Interviewer: The target is the His/Gly/Thr/Pro-type tRNA ligase C-terminal domain-containing protein from Cytobacillus.

Target sequence: MIYSAITASNNIFTKNTYVDFYIIPLNTKKESLLLACYLRRKGYNVELELGNKKIGKALDKANKEKIRTVIIIGEDEVKNNQFKIKDMASGEERYEEFMFKS

Starting minibinder: SEEEEVNELIKRLRSILKEAKEKAENGEYTEEYFEKILELIVEIFEKAEKYESKKKELEEILDEIMEYFPNLADDIQYARYIFNEI

Modelled complex:
Amino acid sequence: MIYSAITASNNIFTKNTYVDFYIIPLNTKKESLLLACYLRRKGYNVELELGNKKIGKALDKANKEKIRTVIIIGEDEVKNNQFKIKDMASGEERYEEFMFKS
Amino acid sequence: SEEEEVNELIKRLRSILKEAKEKAENGEYTEEYFEKILELIVEIFEKAEKYESKKKELEEILDEIMEYFPNLADDIQYARYIFNEI
């Protein structure tokens, strides 16, 4: 059996092209990894921004790929145990709580 | 010492992995272990940066985790990207 190794994100256990949450870390890649893991365990399809894109370019990518929901995590959000959710269609933003430690 | 601390973290990771494997072999739910496994992986990466033999030991454990728990593969590969740029 041949697994597709053409793209780093493709394996037989990644089963769809929808992205439920696109996470944009702002100097918070470790914390974003933990949140992504949590959301994946809840059944969501999560893409982490792996490059060092500035937020404007990451949001442009989200628009081009028609991703509905973006999560933004800066150092202030981590300190406050929260992350920002942005609905790309409405532009509405809100904060949700997450314990990044313990 | 810092190296002894890394050794203890690796022991904890192996212990949790053993428990998760036993539950998986019994057909039991194992996803409760995944957050703790990933937390330990990150902590070991951070503290083992200057201990090449410990980084190699961690990489062997990561390969074992991905074989046994392939649904952690994306999380593990992202951790490798952050710490090793592999």
């Amino acid at each position: 059996m041949i697994y597709s190794a053409i793209t780093a994100s493709n394996n037989i256990f990644t089963k769809n092209t929808y992205v439920d949450f696109y996470i944009i870390p702002l100097n918070t890649k470790k914390e974003s990894l933990l949140l992504a893991c949590y959301l994946r365990r809840k059944g969501y399809n999560v893409e982490l921004e792996l490059g060092n894109k500035k937020i404007g370019k990451a949001l442009d990518k989200a628009n081009k790929e028609k991703i509905r929901t973006v999560i933004i995590i800066g150092e202030d959000e981590v300190k406050n145990n929260q992350f920002k959710i942005k609905d790309m269609a409405s532009g509405e933003e809100r904060y949700e709580e997450f314990m990044f430690k313990s | 010492s810092e190296e002894e601390e890394v050794n203890e973290l690796i022991k904890r990771l192996r212990s949790i992995l053993k428990e998760a494997k036993e539950k998986a072999e019994n057909g039991e739910y194992t996803e409760e272990y995944f957050e703790k496994i990933l937390e330990l992986i990150v902590e070991i990466f951070e503290k083992a940066e200057k201990y090449e033999s410990k980084k190699k030991e961690l990489e062997e454990i990561l390969d074992e985790i991905m074989e046994y728990f392939p649904n952690l593969a994306d999380d593990i590969q992202y951790a490798r990207y952050i710490f090793n740029e592999i």

Designer: Every structure and binding effect discussed here comes from computation rather than measurement.

Interviewer: In the first round, which way, if any, does E35→M/K47→E move binding?

Designer: Upward, in the prediction. In the binder's helix 2, E35 rests against target Y38, while M35 also reaches target C37 and R41. Methionine's flexible, nonpolar chain plausibly suits that patch. Binder E31 gains a salt bridge to R41, though binder L38 leaves target L33. Position 47 has no steady contact either way, but neither substitution is tested alone. Both enter the working design.

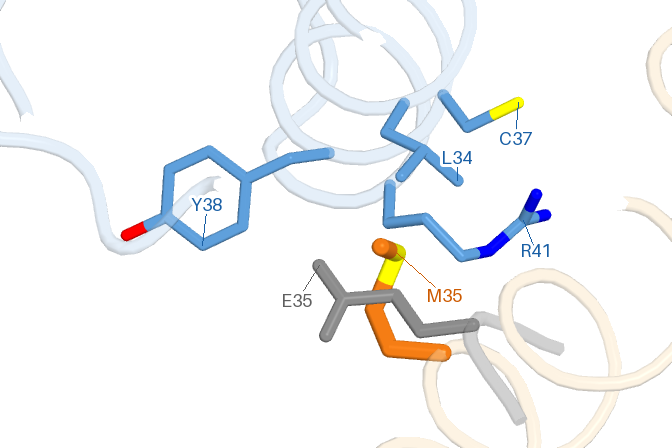
E35→M beside target L34, C37, Y38 and R41, with the old side chain gray, the new one orange and target residues blue. Only one of the repeated predictions is pictured each time, with dashes for its possible hydrogen bonds; the discussion ignores those that don't recur across predictions.

Interviewer: Does the N71→V variant hold the target more tightly?

Designer: Seemingly not; its predicted grip stays similar. Asparagine and valine alike only graze target R41 from the binder's helix 4. Binder L72 gains contact with R41 as binder E31 loses its salt bridge there, so the changes may cancel. N71 stays.

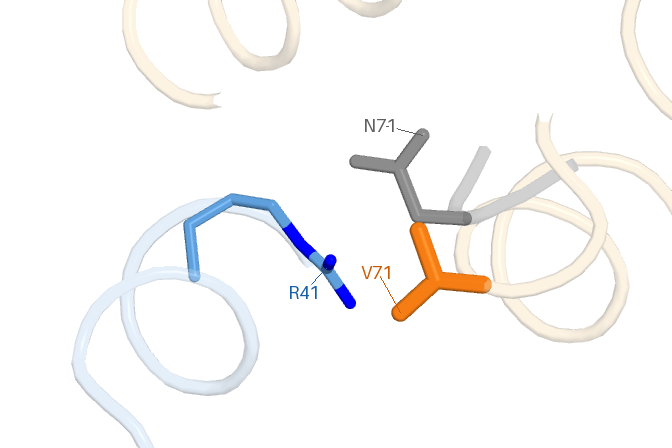
N71→V near target R41.

Interviewer: In your view, does A79→G make the binder stick better?

Designer: No, predicted binding is far worse, with no reliable bound arrangement. Binder A79 only brushes target L33, so that contact explains little. Glycine favors helices much less than alanine and may destabilize helix 4. The substitution is dropped.

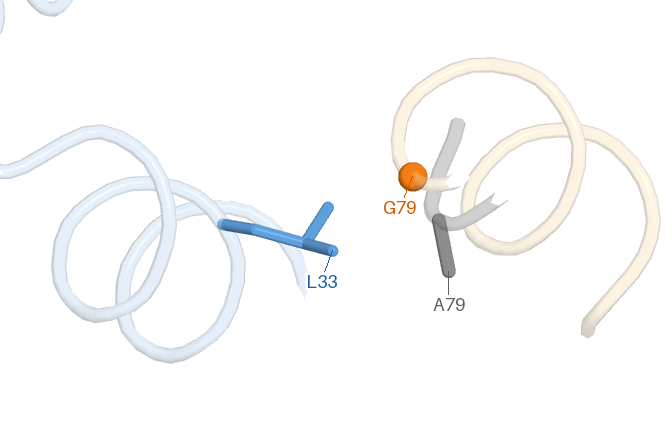
A79→G near target L33.

Interviewer: What would you anticipate from M35→F/I82→L?

Designer: A decline in predicted binding. Binder F35 retains target Y38 but lacks methionine's contacts with C37 and R41. In helix 4, L82 meets target K29, L33 and L50 just as isoleucine does. The binder shifts, losing the salt bridges from its E31 to target R41 and its E46 to target K30. The rigid ring may fit less well, though either substitution could be responsible. Neither is kept.

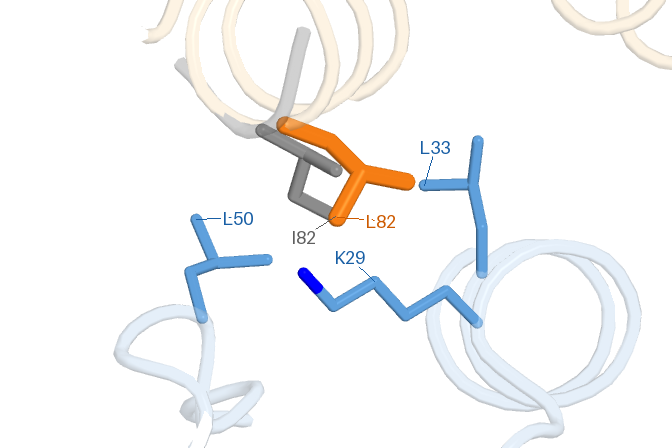
I82→L with target K29, L33 and L50, the earlier binder overlaid on the new pose.

Interviewer: Would you tag E39→A/F83→Y as better, worse or a tie?

Designer: Worse, by a wide predicted margin, and its placement is uncertain. In the working design, binder E39 lightly touches target L34 and S102, and binder F83 lies against target K30. Removing a carboxylate or adding a hydroxyl to the ring could each be costly, and I can't separate them. Both are discarded.

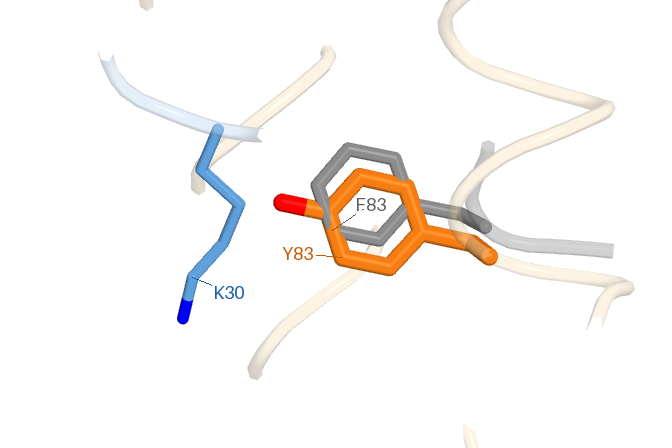
F83→Y beside target K30.

Interviewer: Does V42→A/D75→K weaken the interaction?

Designer: Yes, greatly, according to the prediction, which finds no convincing complex. Binder V42 sits against target K30 and L34, and alanine offers less nonpolar surface. Binder D75 contacts target C37 and forms salt bridges with R40 and R41, so lysine would put positive charge beside those arginines. Both losses are plausible, and neither substitution stays.

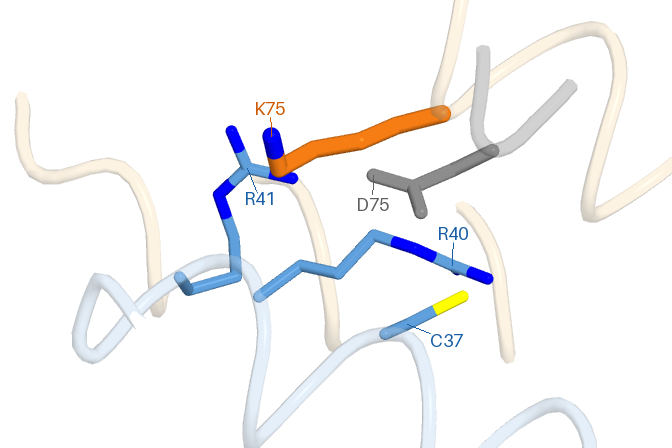
D75→K with target C37, R40 and R41, the variant overlaid on the earlier pose.

Interviewer: In what direction, if any, would E39→P/K50→E move binding?

Designer: Sharply downward in the model, with no dependable placement. Binder E39 only skims target L34 and S102, and K50, in a binder loop, has no lasting target contact. The contacts say little, but proline lacks a backbone hydrogen-bond donor and may disrupt helix 2. The working design is unchanged.

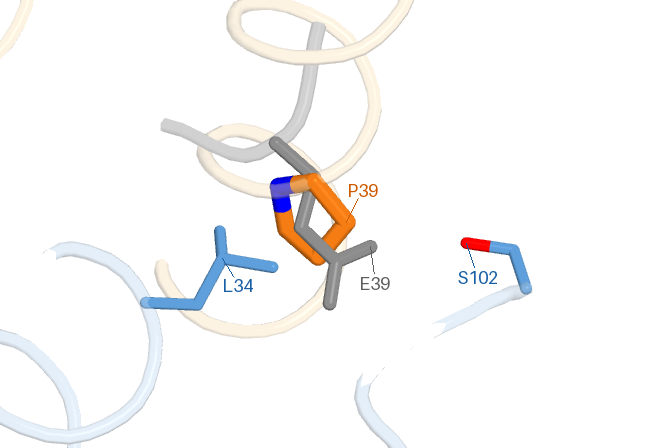
E39→P near target L34 and S102.

Interviewer: Does the E31→Y variant grip more tightly?

Designer: Seemingly not; its predicted grip loosens greatly, and the model can't place it with confidence. Binder E31 lies against target R41 and pairs with its charge. Tyrosine is neutral and much bulkier. Since N71→V loses that salt bridge without an overall cost, I suspect the ring's bulk matters too. E31 stays.

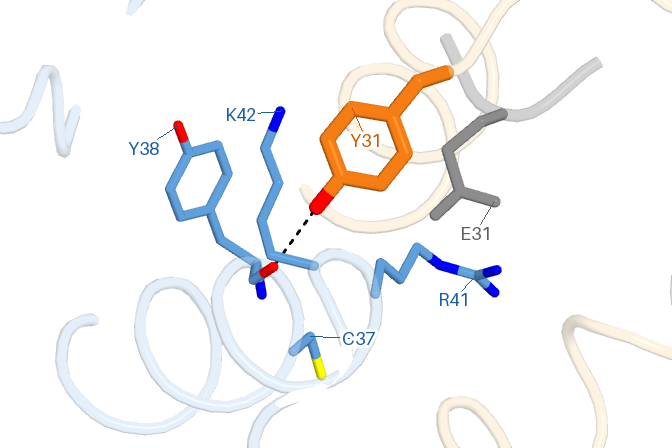
E31→Y with target C37, Y38, R41 and K42.

Interviewer: Do you think E46→F makes the binder stick better?

Designer: Yes, predicted binding improves greatly. In helix 2, E46 forms a salt bridge with target K30, whereas F46 lies against both K29 and K30. Lysines have long hydrocarbon stems, which probably make a good seat for a ring. The binder also shifts: its L38 gains target R41, its E39 gains L34, and its V42 gains L33, while its M35, L38 and D75 leave target C37. That resettling may contribute. F46 joins the working design.

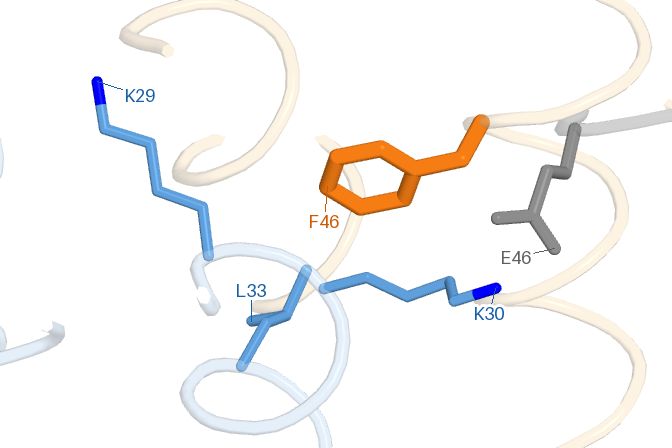
E46→F with target K29, K30 and L33.

Interviewer: What outcome would you expect from E39→Q/F46→H?

Designer: A large predicted decline. Binder E39 now hydrogen-bonds to target S102, including its backbone. Q39 keeps the contact with target L34 but bonds to the backbone of F100 instead. The smaller, more polar H46 keeps target K30 and loses K29, and a salt bridge from binder E47 to K30 disappears. Either substitution could drive the loss, and both are set aside.

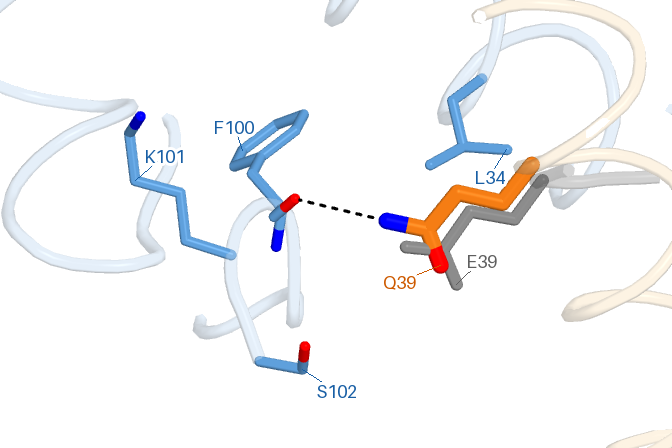
E39→Q with target L34, F100, K101 and S102.

Interviewer: Better, worse or a tie for E31→D?

Designer: A predicted tie. Aspartate is shorter but preserves the salt bridge to target R41, although binder L38 loses touch with that arginine. Either acid appears to serve here. The working design retains E31.

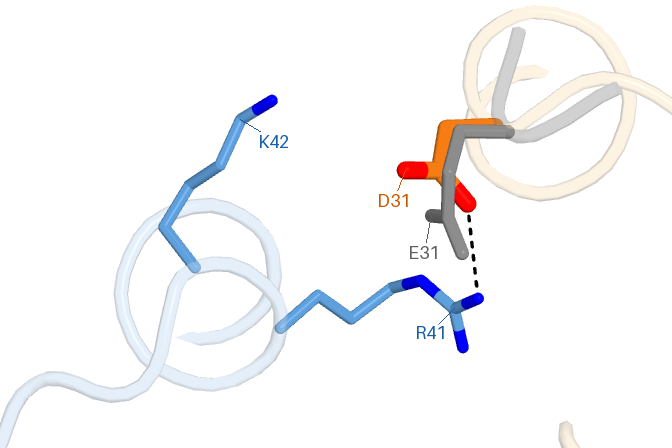
E31→D beside target R41 and K42.

Interviewer: Does E31→S/E43→L weaken the interaction?

Designer: Yes, the predicted weakening is severe, and no trustworthy pose emerges. In the working design, binder E31 pairs with target R41, and binder E43 with target K30. Neither serine nor leucine can make a salt bridge, so helix 2 probably loses attraction to both basic sites at once. Their separate costs are unknown, and the glutamates stay.

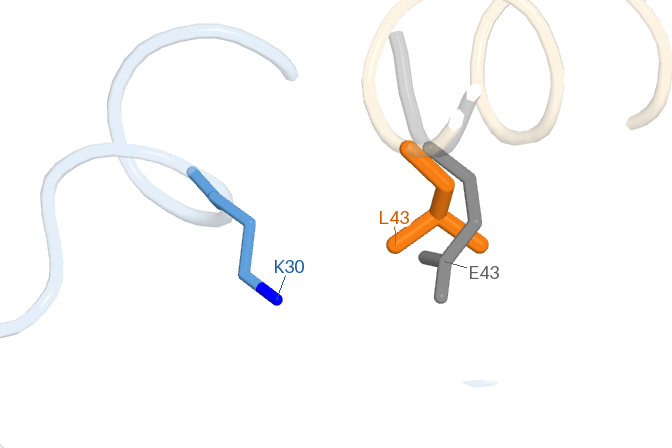
E43→L beside target K30.

Interviewer: Which way, if any, would E31→Y/A79→R move binding?

Designer: Far downward, the prediction says, without a credible bound structure. Tyrosine again removes the charge facing target R41. Binder A79 grazes target L33 and C37, a nonpolar spot that seems ill suited to arginine. But E31→Y is already very damaging alone in the earlier design, so this says little about R79. Neither is adopted.

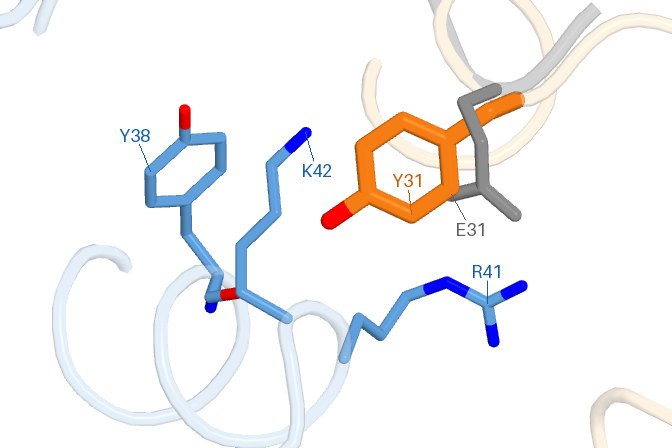
E31→Y with target Y38, R41 and K42, the variant overlaid on the earlier pose.

Interviewer: Does the D75→W/Y78→F variant hold on more tightly?

Designer: Seemingly not; the modelled grip is far looser. In the working design, binder D75 pairs with target R40 and R41, while binder Y78 nestles against target L33, A36, C37 and R40. The variant sits differently, with W75 against target K29 and K30, and F78 against K30. Trading the acid for a large ring may dislodge helix 4, though the missing tyrosine hydroxyl could also matter. D75 and Y78 remain.

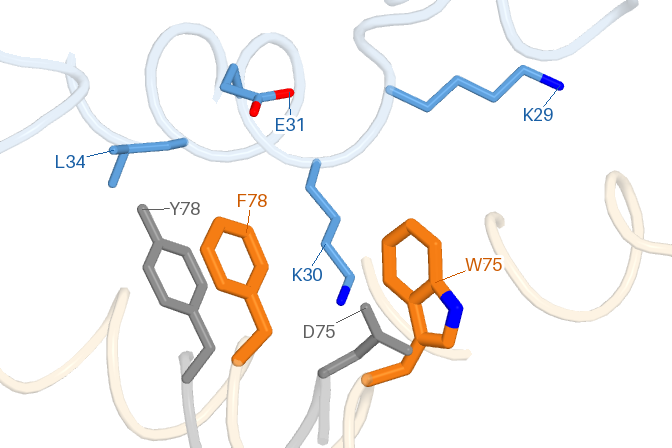
D75→W/Y78→F with target K29, K30, E31 and L34, the earlier binder overlaid on the new pose.

Interviewer: Would you say L72→Q/D75→Q makes the binder stick better?

Designer: No, predicted binding is much worse, and the binder takes a different pose. Its L72 brushes target R41, but Q72 finds no stable partner. Q75 loses the salt bridges to target R40 and R41 and only grazes K30. Every replacement of D75 accompanies a large decline, suggesting its charge matters, although each comes with another substitution. This pair is dropped.

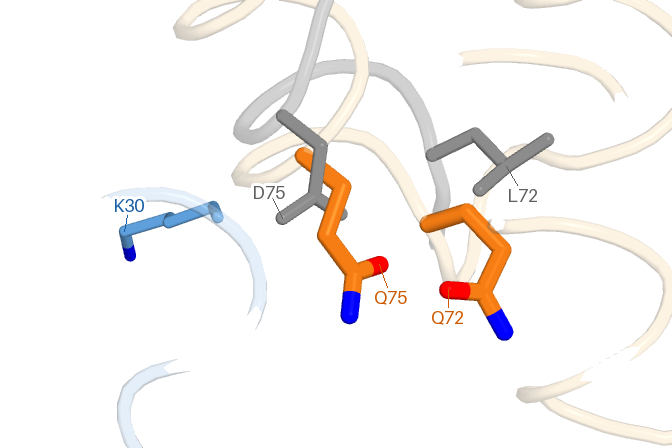
L72→Q/D75→Q with target K30, the earlier binder overlaid on the new pose.

Interviewer: What would you anticipate from A79→I/I86→L?

Designer: A predicted improvement. Where binder A79 only skims target L33 and C37, I79 settles against C37, plausibly filling nonpolar space. At the binder's tail, leucine meets target K29 as isoleucine does. Binder M35 gains target L34 and binder I82 gains L48, while binder L38 loses R41. The contacts point toward position 79, but the pair shares the credit, and both are kept.

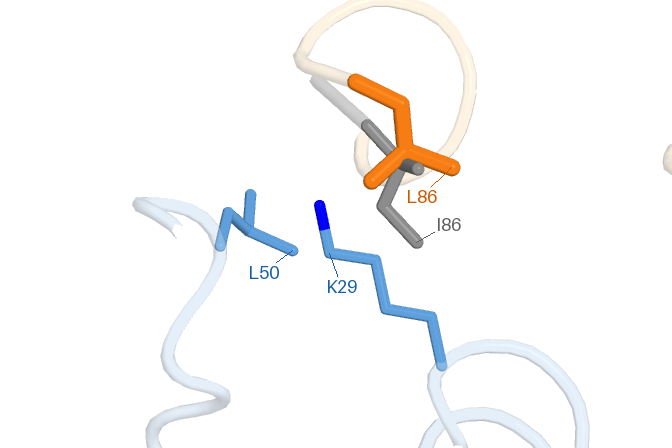
I86→L with target K29 and L50.

Interviewer: Which design comes out best overall?

Designer: That one, carrying E35→M/E46→F/K47→E/A79→I/I86→L. It is predicted to bind far better than the start, with a confidently modelled interface.

Its sequence is: SEEEEVNELIKRLRSILKEAKEKAENGEYTEEYFMKILELIVEIFFEAEKYESKKKELEEILDEIMEYFPNLADDIQYIRYIFNEL

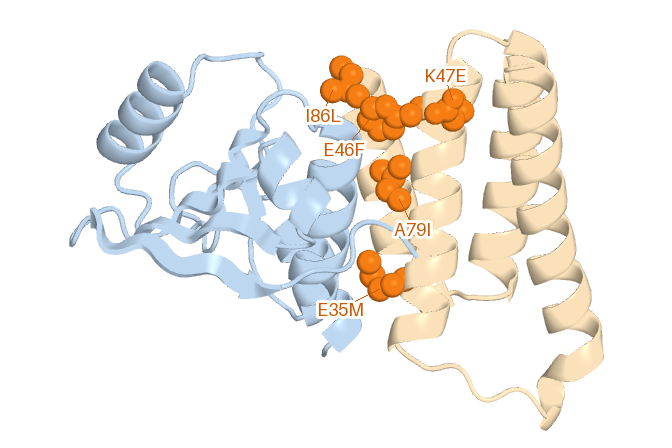
The whole final complex, with the target pale blue, the binder pale orange and side chains differing from the start as orange spheres.

Interviewer: What does this target want from a binder?

Designer: The predictions favor nonpolar side chains along the target's helix, with acids around them. On binder helix 2, that means M35 against target L34 and Y38, V42 against L33, and F46 across K29 and K30, where the ring brings the largest gain. On helix 4, binder Y78 covers target L33, A36, C37 and R40, I79 meets C37, and I82 meets L33, L48 and L50. Binder L86 adds contact with target K29.

They also favor glutamate or aspartate at binder position 31 and aspartate at 75, both facing target R41, and glutamate at 39 for hydrogen bonds to target S102. They argue against tyrosine at 31, glycine at 79 and, less directly because those substitutions come in pairs, proline in helix 2, histidine at 46, or removing the acids at 39, 43 and 75.